# Substitutions in a minibinder against SdhE

The binder covers a mostly helical surface of the FAD assembly factor SdhE, where exposed tryptophan, leucine and methionine side chains lie among charged and polar groups, with loops at the edges. In what follows, structures and binding effects are all computed, not measured.

Target sequence: MIASKSLVHNLDVRRSRIVYRAWHRGIREMDLIFGQYVDAHIADFDNNQLDELEHTMSFEDRDLLSWMTGEVATPVDTNTAMFRAIVAYRAKMDFV

Starting binder: SLEDERDEAFFDEYWDFYFEYKRVLRENGGDEESPEVRAYKARLKRMNKKLSKIVRRRRRARQ

The predicted pose of the binder on its target:
Amino acid sequence: MIASKSLVHNLDVRRSRIVYRAWHRGIREMDLIFGQYVDAHIADFDNNQLDELEHTMSFEDRDLLSWMTGEVATPVDTNTAMFRAIVAYRAKMDFV
Amino acid sequence: SLEDERDEAFFDEYWDFYFEYKRVLRENGGDEESPEVRAYKARLKRMNKKLSKIVRRRRRARQ
């Protein structure tokens, strides 16, 4: 009985580290947003998408949340396709 | 605050349940239609509605 469990645990080191960090950000709301988004997509990302994801994840959760909620305008260099996809994912959680 | 504490308790409950759901899904070979998995999905759907209300409330409070 290893099929589903080993799919997550058969990721390479880089992807495995990203999954762990997504679930352990320190603000539980952000854990839920990033963790679930990354679980859904991590196996299918190419290297450019991984680069953008790691860039997004390098910011502090308070800043990320303030940008995602619209409290503060998202900096231009932060407003990547990956960031926008995560914002869209957060908005859609209501419908899953 | 008391509201924040209640939210965090719910987030912890949600987090624990989500991983239990993932475990059950894996044990059923990823079959989202199996009866056991469907029961977990139904509860997750209800918890998602509550999560959505909390996220919306926090978003409005910041605007």
């Amino acid at each position: 009985m290893i099929a589903s469990k080993s799919l997550v645990h058969n990721l390479d080191v880089r992807r495995s580290r990203i999954v762990y960090r997504a679930w352990h950000r320190g603000i539980r709301e952000m854990d839920l947003i990033f963790g679930q988004y990354v679980d859904a997509h991590i196996a299918d990302f190419d290297n450019n998408q991984l680069d953008e994801l790691e860039h997004t994840m390098s910011f502090e959760d308070r800043d990320l949340l303030s940008w995602m909620t619209g409290e503060v305008a998202t900096p231009v260099d932060t407003n990547t396709a990956m960031f926008r996809a995560i914002v869209a994912y957060r908005a859609k959680m209501d419908f899953v | 605050s008391l509201e924040d504490e209640r939210d965090e308790a719910f987030f912890d409950e949600y987090w624990d349940f989500y991983f239990e759901y993932k475990r059950v899904l894996r044990e059923n070979g990823g079959d989202e239609e199996s009866p056991e998995v469907r029961a977990y999905k139904a509860r997750l759907k209800r918890m998602n509605k509550k999560l959505s209300k909390i996220v919306r409330r926090r978003r409005r409070a910041r605007q």

The binder has 63 residues and forms two helices joined by a loop. Each step makes one or two substitutions in the template, the best design up to that point. Target residues are always identified as such, and all others belong to the binder.

Step 1. Y18N and K22H alter helix 1, where Y18 rests on target W23 and Q36 and K22 forms a salt bridge with target D39. Applied to this binder, the pair is predicted to be detrimental to binding, and the template stands. The variant cannot be placed reliably on the target. Losing either the aromatic ring or the dependable positive charge could be responsible.

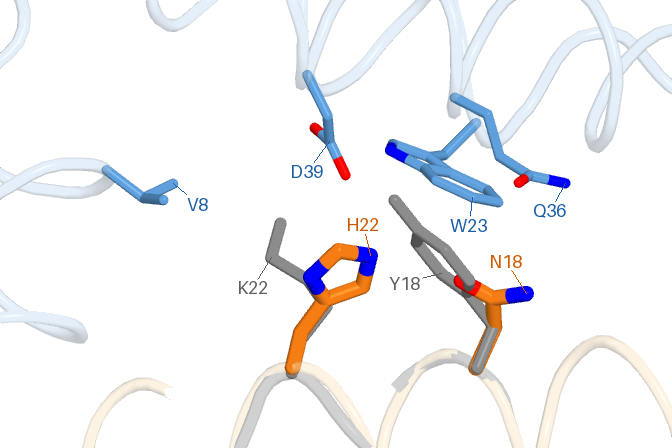
Y18N and K22H overlaid on the template's pose near target V8, W23, Q36 and D39, with old side chains gray, new ones orange and target residues blue. These views use one predicted model apiece and draw its polar contacts as dashes; the text follows the consensus of the predictions, so the two can differ.

Step 2. Y18R, made alone, replaces the ring that lies against target W23 and Q36. By the model's reckoning, this variant is a weaker binder than the template, so it is dropped. Its position on the target is uncertain, but a flexible, charged side chain is plausibly a poor substitute for the tyrosine's flat packing surface.

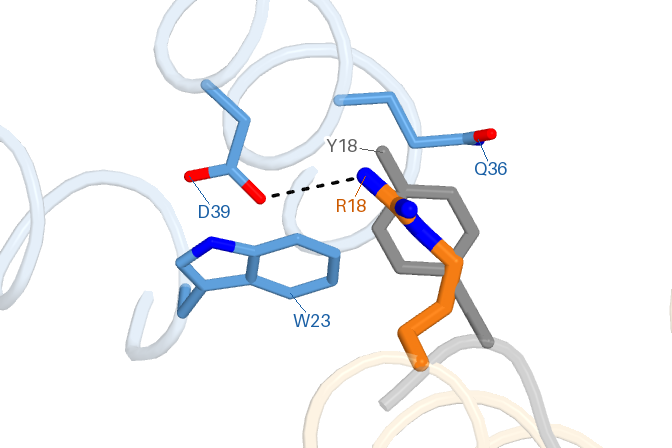
Y18R beside target W23, Q36 and D39.

Step 3. F11I changes a helix 1 residue that contacts target R28, E29 and L32, while R62Y changes one at the end of helix 2 that only grazes target L65, T69 and E71. Per the model, the pair probably lowers affinity, and neither is kept. No dependable structure of the complex emerges. The more extensive contacts of F11 make it the likelier source of the loss, though the effects cannot be separated.

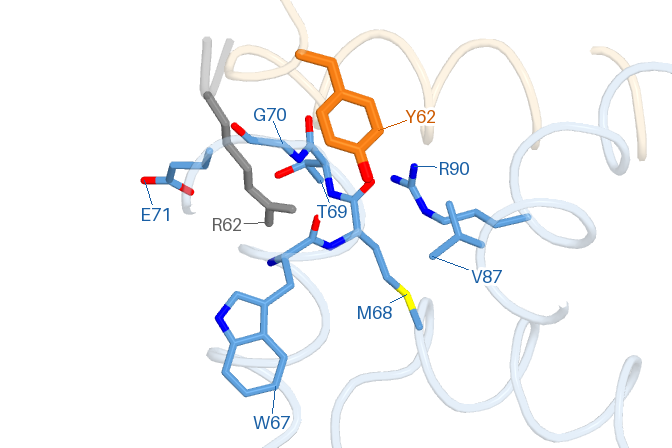
R62Y overlaid on the template's pose, near target residues including T69, E71 and R90.

Step 4. R59Y removes a helix 2 arginine that sits near another positive charge, target R90. In this binder, the substitution is predicted to harm binding, and R59 stays. The binding geometry is unresolved, leaving the cause unclear. Any relief of charge repulsion apparently fails to make up for losing the arginine.

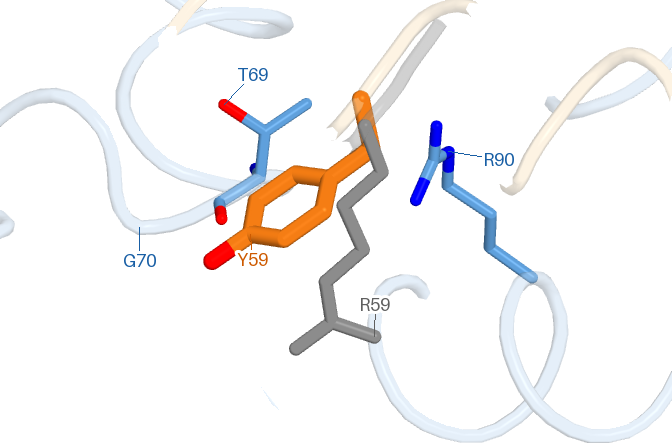
R59Y overlaid on the template's pose beside target T69, G70 and R90.

Step 5. W15R replaces a helix 1 tryptophan that lies against target W23, R28 and L32. The model rates this variant a stronger binder, and it becomes the template. R15 keeps contact with target W23 but sits near the like charge of target R28. The binder shifts, E8 gains a salt bridge to target R28, and F11 leaves target L32. Removing the bulky indole may allow a seating that outweighs the repulsion.

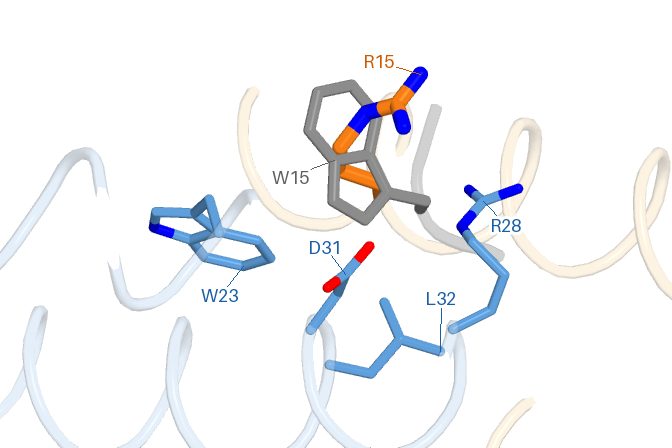
W15R among target W23, R28, D31 and L32.

Step 6. K22E reverses the charge paired with target D39, and R59H replaces an arginine that now touches target T69 and hydrogen-bonds to its backbone. According to the model, the pair probably reduces affinity, so it is set aside. E22 merely brushes target L7, H59 meets target T69 and E71, and R62 gains a salt bridge to target E29. These contacts seem not to repay the lost salt bridge and backbone hydrogen bond.

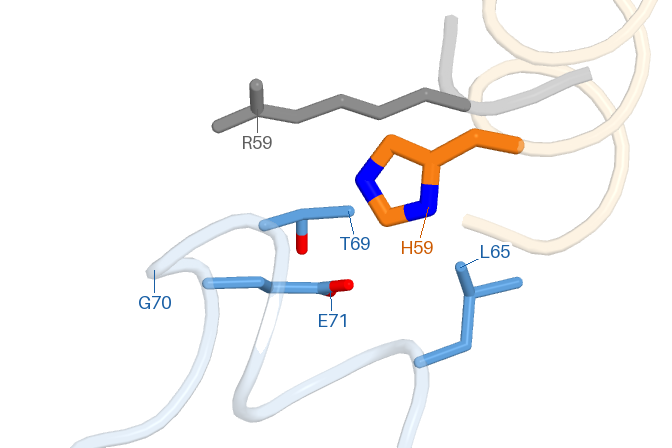
R59H beside target L65, T69, G70 and E71.

Step 7. Y18S shrinks a tyrosine that now lies against target W23, Q36 and D39 and hydrogen-bonds to the last of these. The substitution is predicted to be highly detrimental to binding, and Y18 is retained. The complex cannot be modelled with confidence, but serine is probably too short to supply either the packing or the hydrogen bond, despite its hydroxyl.

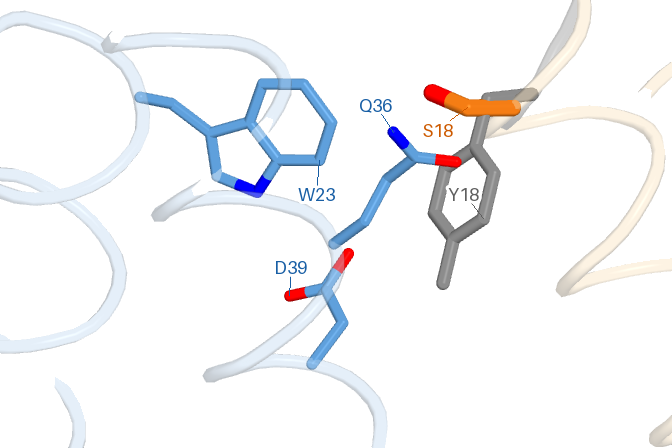
Y18S facing target W23, Q36 and D39.

Step 8. S52V replaces a helix 2 serine that hydrogen-bonds to target D94. By the model's estimate, the variant binds more weakly than the template and is discarded. V52 makes only glancing contact with target M93 and D94, which suggests that it gives up a polar interaction for very little hydrophobic packing.

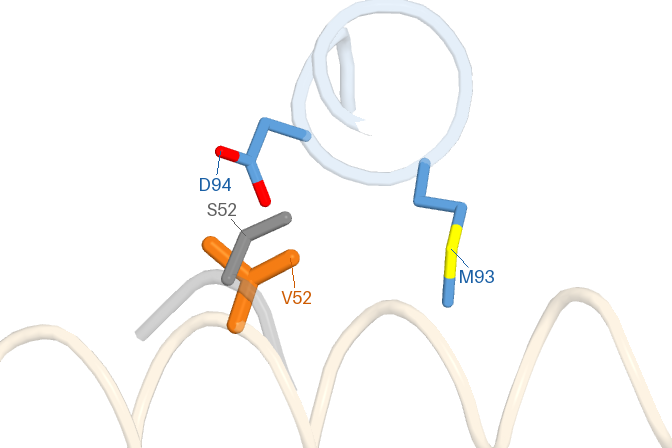
S52V next to target M93 and D94.

Step 9. Y18R and R59L together replace the ring on target W23, Q36 and D39 and the arginine bonded to the backbone of target T69. Per the model, they probably lower affinity sharply, and the template is unchanged. No reliable placement is found. Both positions have already proved sensitive on their own, so each may contribute.

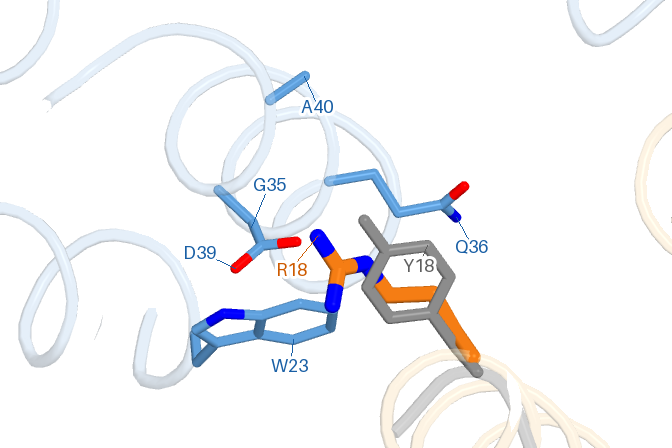
Y18R overlaid on the template's pose near target W23, G35, Q36, D39 and A40.

Step 10. F19D replaces a helix 1 ring that touches target W23, and R56L replaces a helix 2 arginine that currently has no persistent partner. Applied together, they are predicted to benefit binding, and both enter the template. Neither new residue holds a steady contact with the target. The binder shifts, so that R15 no longer lies close to target R28, although binder R62 approaches the like-charged target R62. The gain may come from this repositioning and cannot be assigned to either substitution.

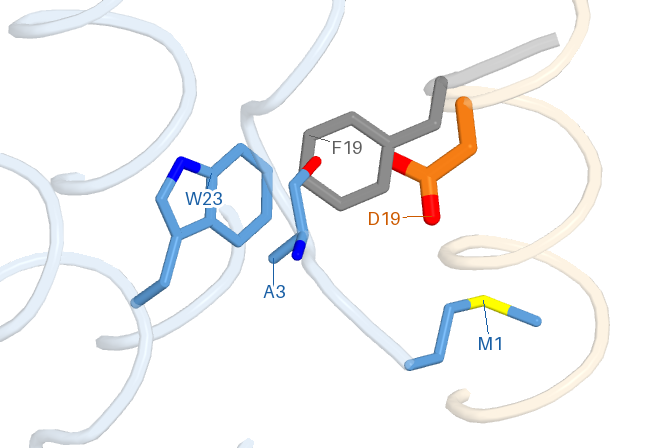
F19D with target M1, A3 and W23.

Step 11. K22R changes the lysine paired with target D39, while N48L replaces a helix 2 asparagine that touches target M93 and hydrogen-bonds to its backbone. The model reckons this variant a weaker binder than the template, and it is not kept. R22 touches target D39 without a salt bridge, and L48 meets target M93 and V96. As the binder shifts, F11 leaves target E29, S52 and R59 lose their hydrogen bonds, and R59 nears target R90. The scattered polar losses probably outweigh the added packing.

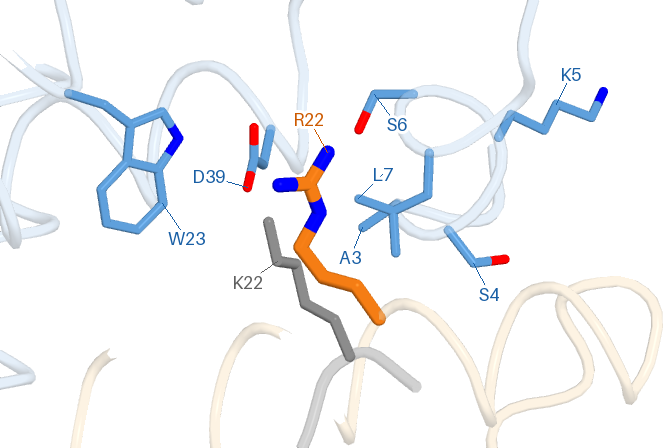
K22R near target residues including L7, W23 and D39.

Step 12. Y14L replaces a helix 1 tyrosine that contacts target L32 and Q36 and hydrogen-bonds to the latter. Per the model, it probably boosts affinity greatly, and the variant becomes the template. L14 touches only target L32, but elsewhere R15 gains contact with target L32, L51 reaches target M93, and N48 hydrogen-bonds to target Q36. The smaller side chain appears to let both helices settle onto the hydrophobic patch while N48 takes over the polar role.

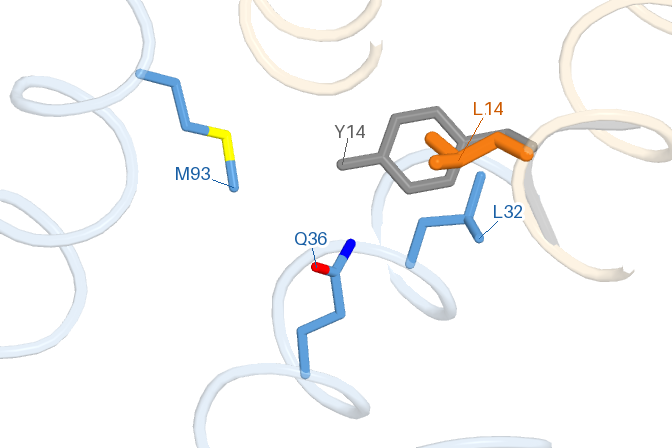
Y14L beside target L32, Q36 and M93.

Step 13. K22R is now combined with L44A in helix 2. K22 touches target L7 and pairs with target D39, whereas L44 just skims target Q36. The combination is predicted to be detrimental to binding and is left out. R22 preserves both contacts, while A44 has no lasting one. R15 also gains a hydrogen bond to the backbone of target W23, and E32 meets target S4. These contacts do not explain the decline.

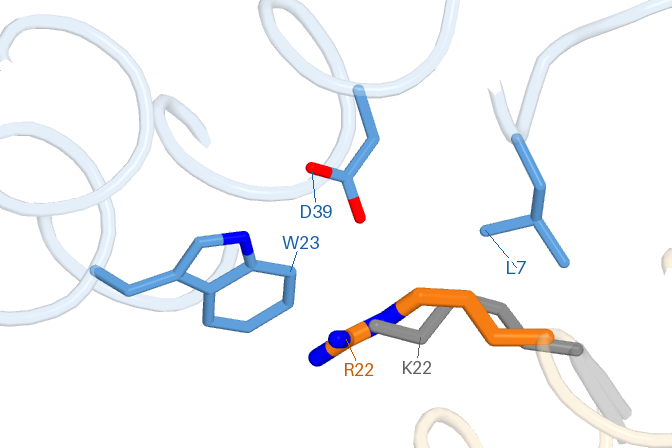
K22R with target L7, W23 and D39.

Step 14. R59N shortens the residue that lies on target T69 and E71 and bonds to the backbone of the former. By the model's reckoning, the variant is a weaker binder, so the template stands. N59 touches target L65 and T69 and hydrogen-bonds to that threonine. N48 gains a backbone hydrogen bond with target R90, and R60 replaces R62 as the partner of target E71, but L51 leaves target M93. Arginine's reach may help seat helix 2 more favorably.

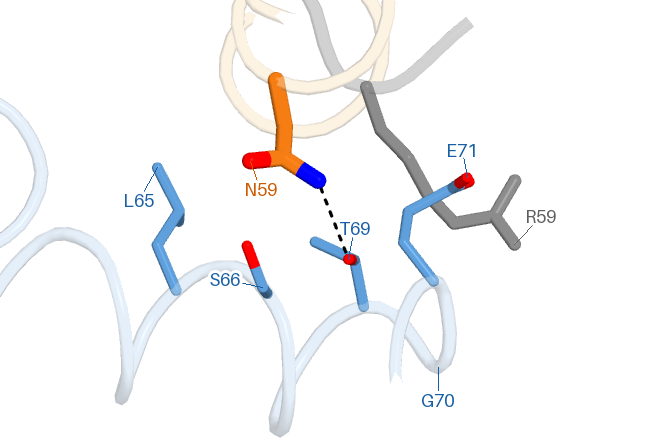
R59N among target L65, S66, T69, G70 and E71.

Step 15. N48E puts an acid in place of the amide that hydrogen-bonds to target Q36 and touches target M93. The model indicates that this probably lowers affinity, and N48 remains. E48 keeps the methionine contact but loses the hydrogen bond, perhaps because glutamate is longer and, when charged, cannot act as a donor.

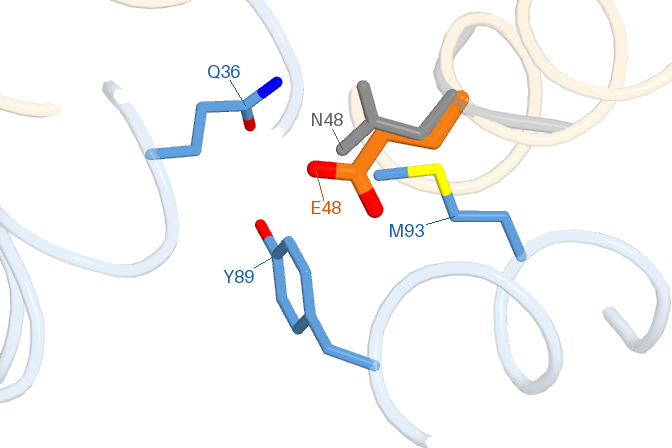
N48E near target Q36, Y89 and M93.

Step 16. L51K introduces a charge where a helix 2 leucine nestles against target E29, L32 and M93. In this binder, it is predicted to be severely detrimental to binding and is rejected. K51 retains only target L32. R15 loses contact with that leucine, S52 loses a hydrogen bond to target R90, and R59 leaves target E71. A charge in this largely nonpolar site probably unsettles the surrounding interface.

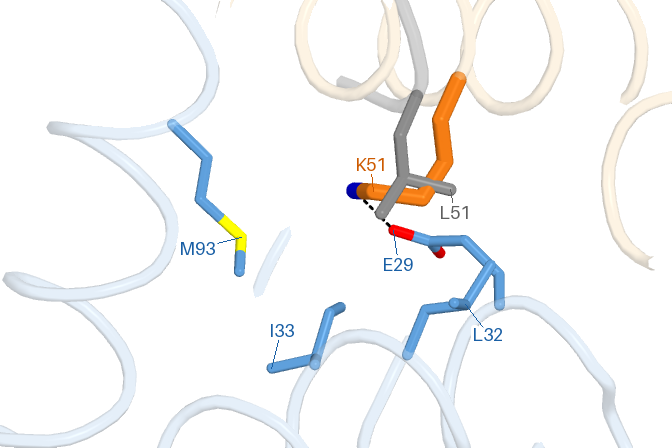
L51K facing target E29, L32, I33 and M93.

Step 17. G29V adds a side chain to a loop glycine that scarcely reaches target A3. The model judges the variant about as good a binder as the template, which is retained. V29 has no stable target contact. F11 gains a backbone hydrogen bond with target R28, and Y18 and Y21 meet target I2 and M1, respectively, but these additions seem to bring no net benefit.

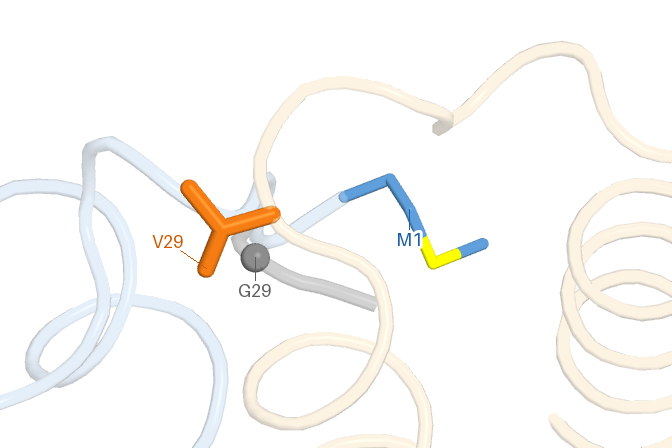
G29V with target M1.

Step 18. K49L replaces a helix 2 lysine that lies along target D94 and V96. Per the model, it probably leaves affinity about the same, and it is not carried forward. L49 keeps contact with target D94 alone. The lysine makes no salt bridge here, which may be why its charge is dispensable.

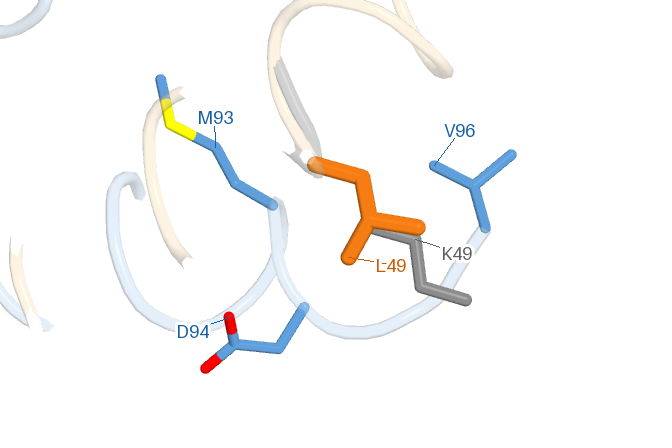
K49L beside target M93, D94 and V96.

Step 19. Y18L replaces the tyrosine on target W23, Q36 and D39, and S52D replaces the serine now hydrogen-bonded to target R90 and D94. Together they are predicted to be strongly detrimental to binding, and neither is adopted. L18 reaches only target Q36, and D52 finds no consistent partner. The binder shifts, separating K22 from target L7 and K49 from target V96, and breaking the salt bridge between R62 and target E71. Loss of the ring and repulsion between D52 and target D94 could both contribute.

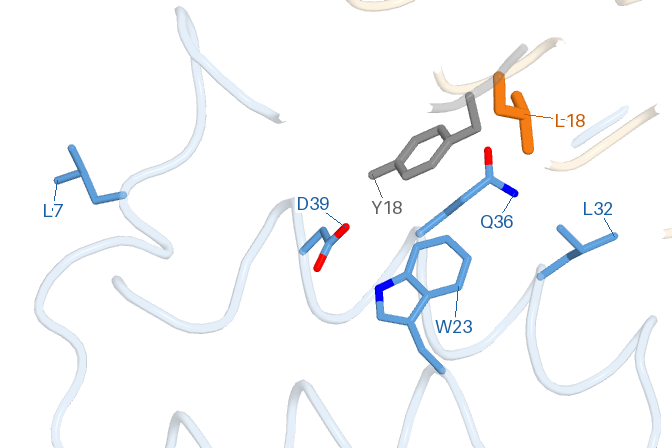
Y18L among target L7, W23, L32, Q36 and D39.

The best design in the series carries Y14L, W15R, F19D and R56L. It is predicted to bind far better than the starting binder, and its interface is modelled with confidence.

Final binder: SLEDERDEAFFDELRDFYDEYKRVLRENGGDEESPEVRAYKARLKRMNKKLSKIVLRRRRARQ

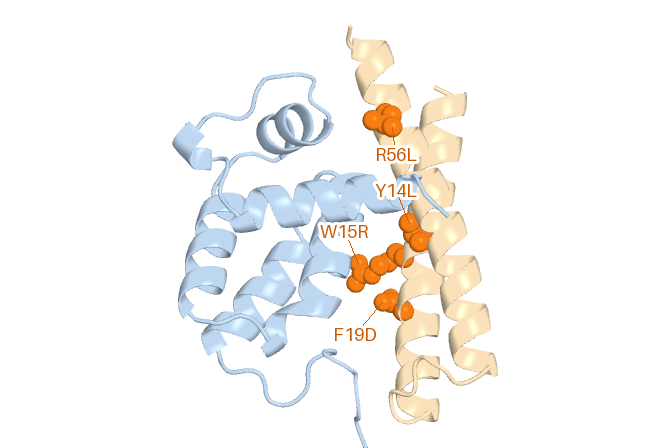
The whole final complex, with the target pale blue, the binder pale orange and the side chains that differ from the start as orange spheres.

Against this target, the predictions favor a compact hydrophobic center, with F11, L14 and L51 gathered on target L32 and L51 also reaching target M93. Leucine suits position 14 much better than tyrosine. Beside target W23, they prefer arginine to tryptophan at position 15, and they favor a tyrosine at position 18 that can both pack and hydrogen-bond to target D39. D19 and L56 are supported only as a pair, with L56 touching target T69 in the final model.

Around this center, the predictions favor small, neutral hydrogen-bonding residues, N48 for target Q36 and S52 for target R90 and D94, along with a long arginine at position 59 for the backbone of target T69. Complementary charges complete the modelled interface: E8 and D12 pair with target R28, K22 with target D39, R58 with target E29, and R62 with target E71. Positions 29 and 49 tolerate the substitutions tried. The predictions argue against placing a lysine at position 51, removing the ring at position 18, replacing R59, or giving up the hydrogen bonds at positions 48 and 52.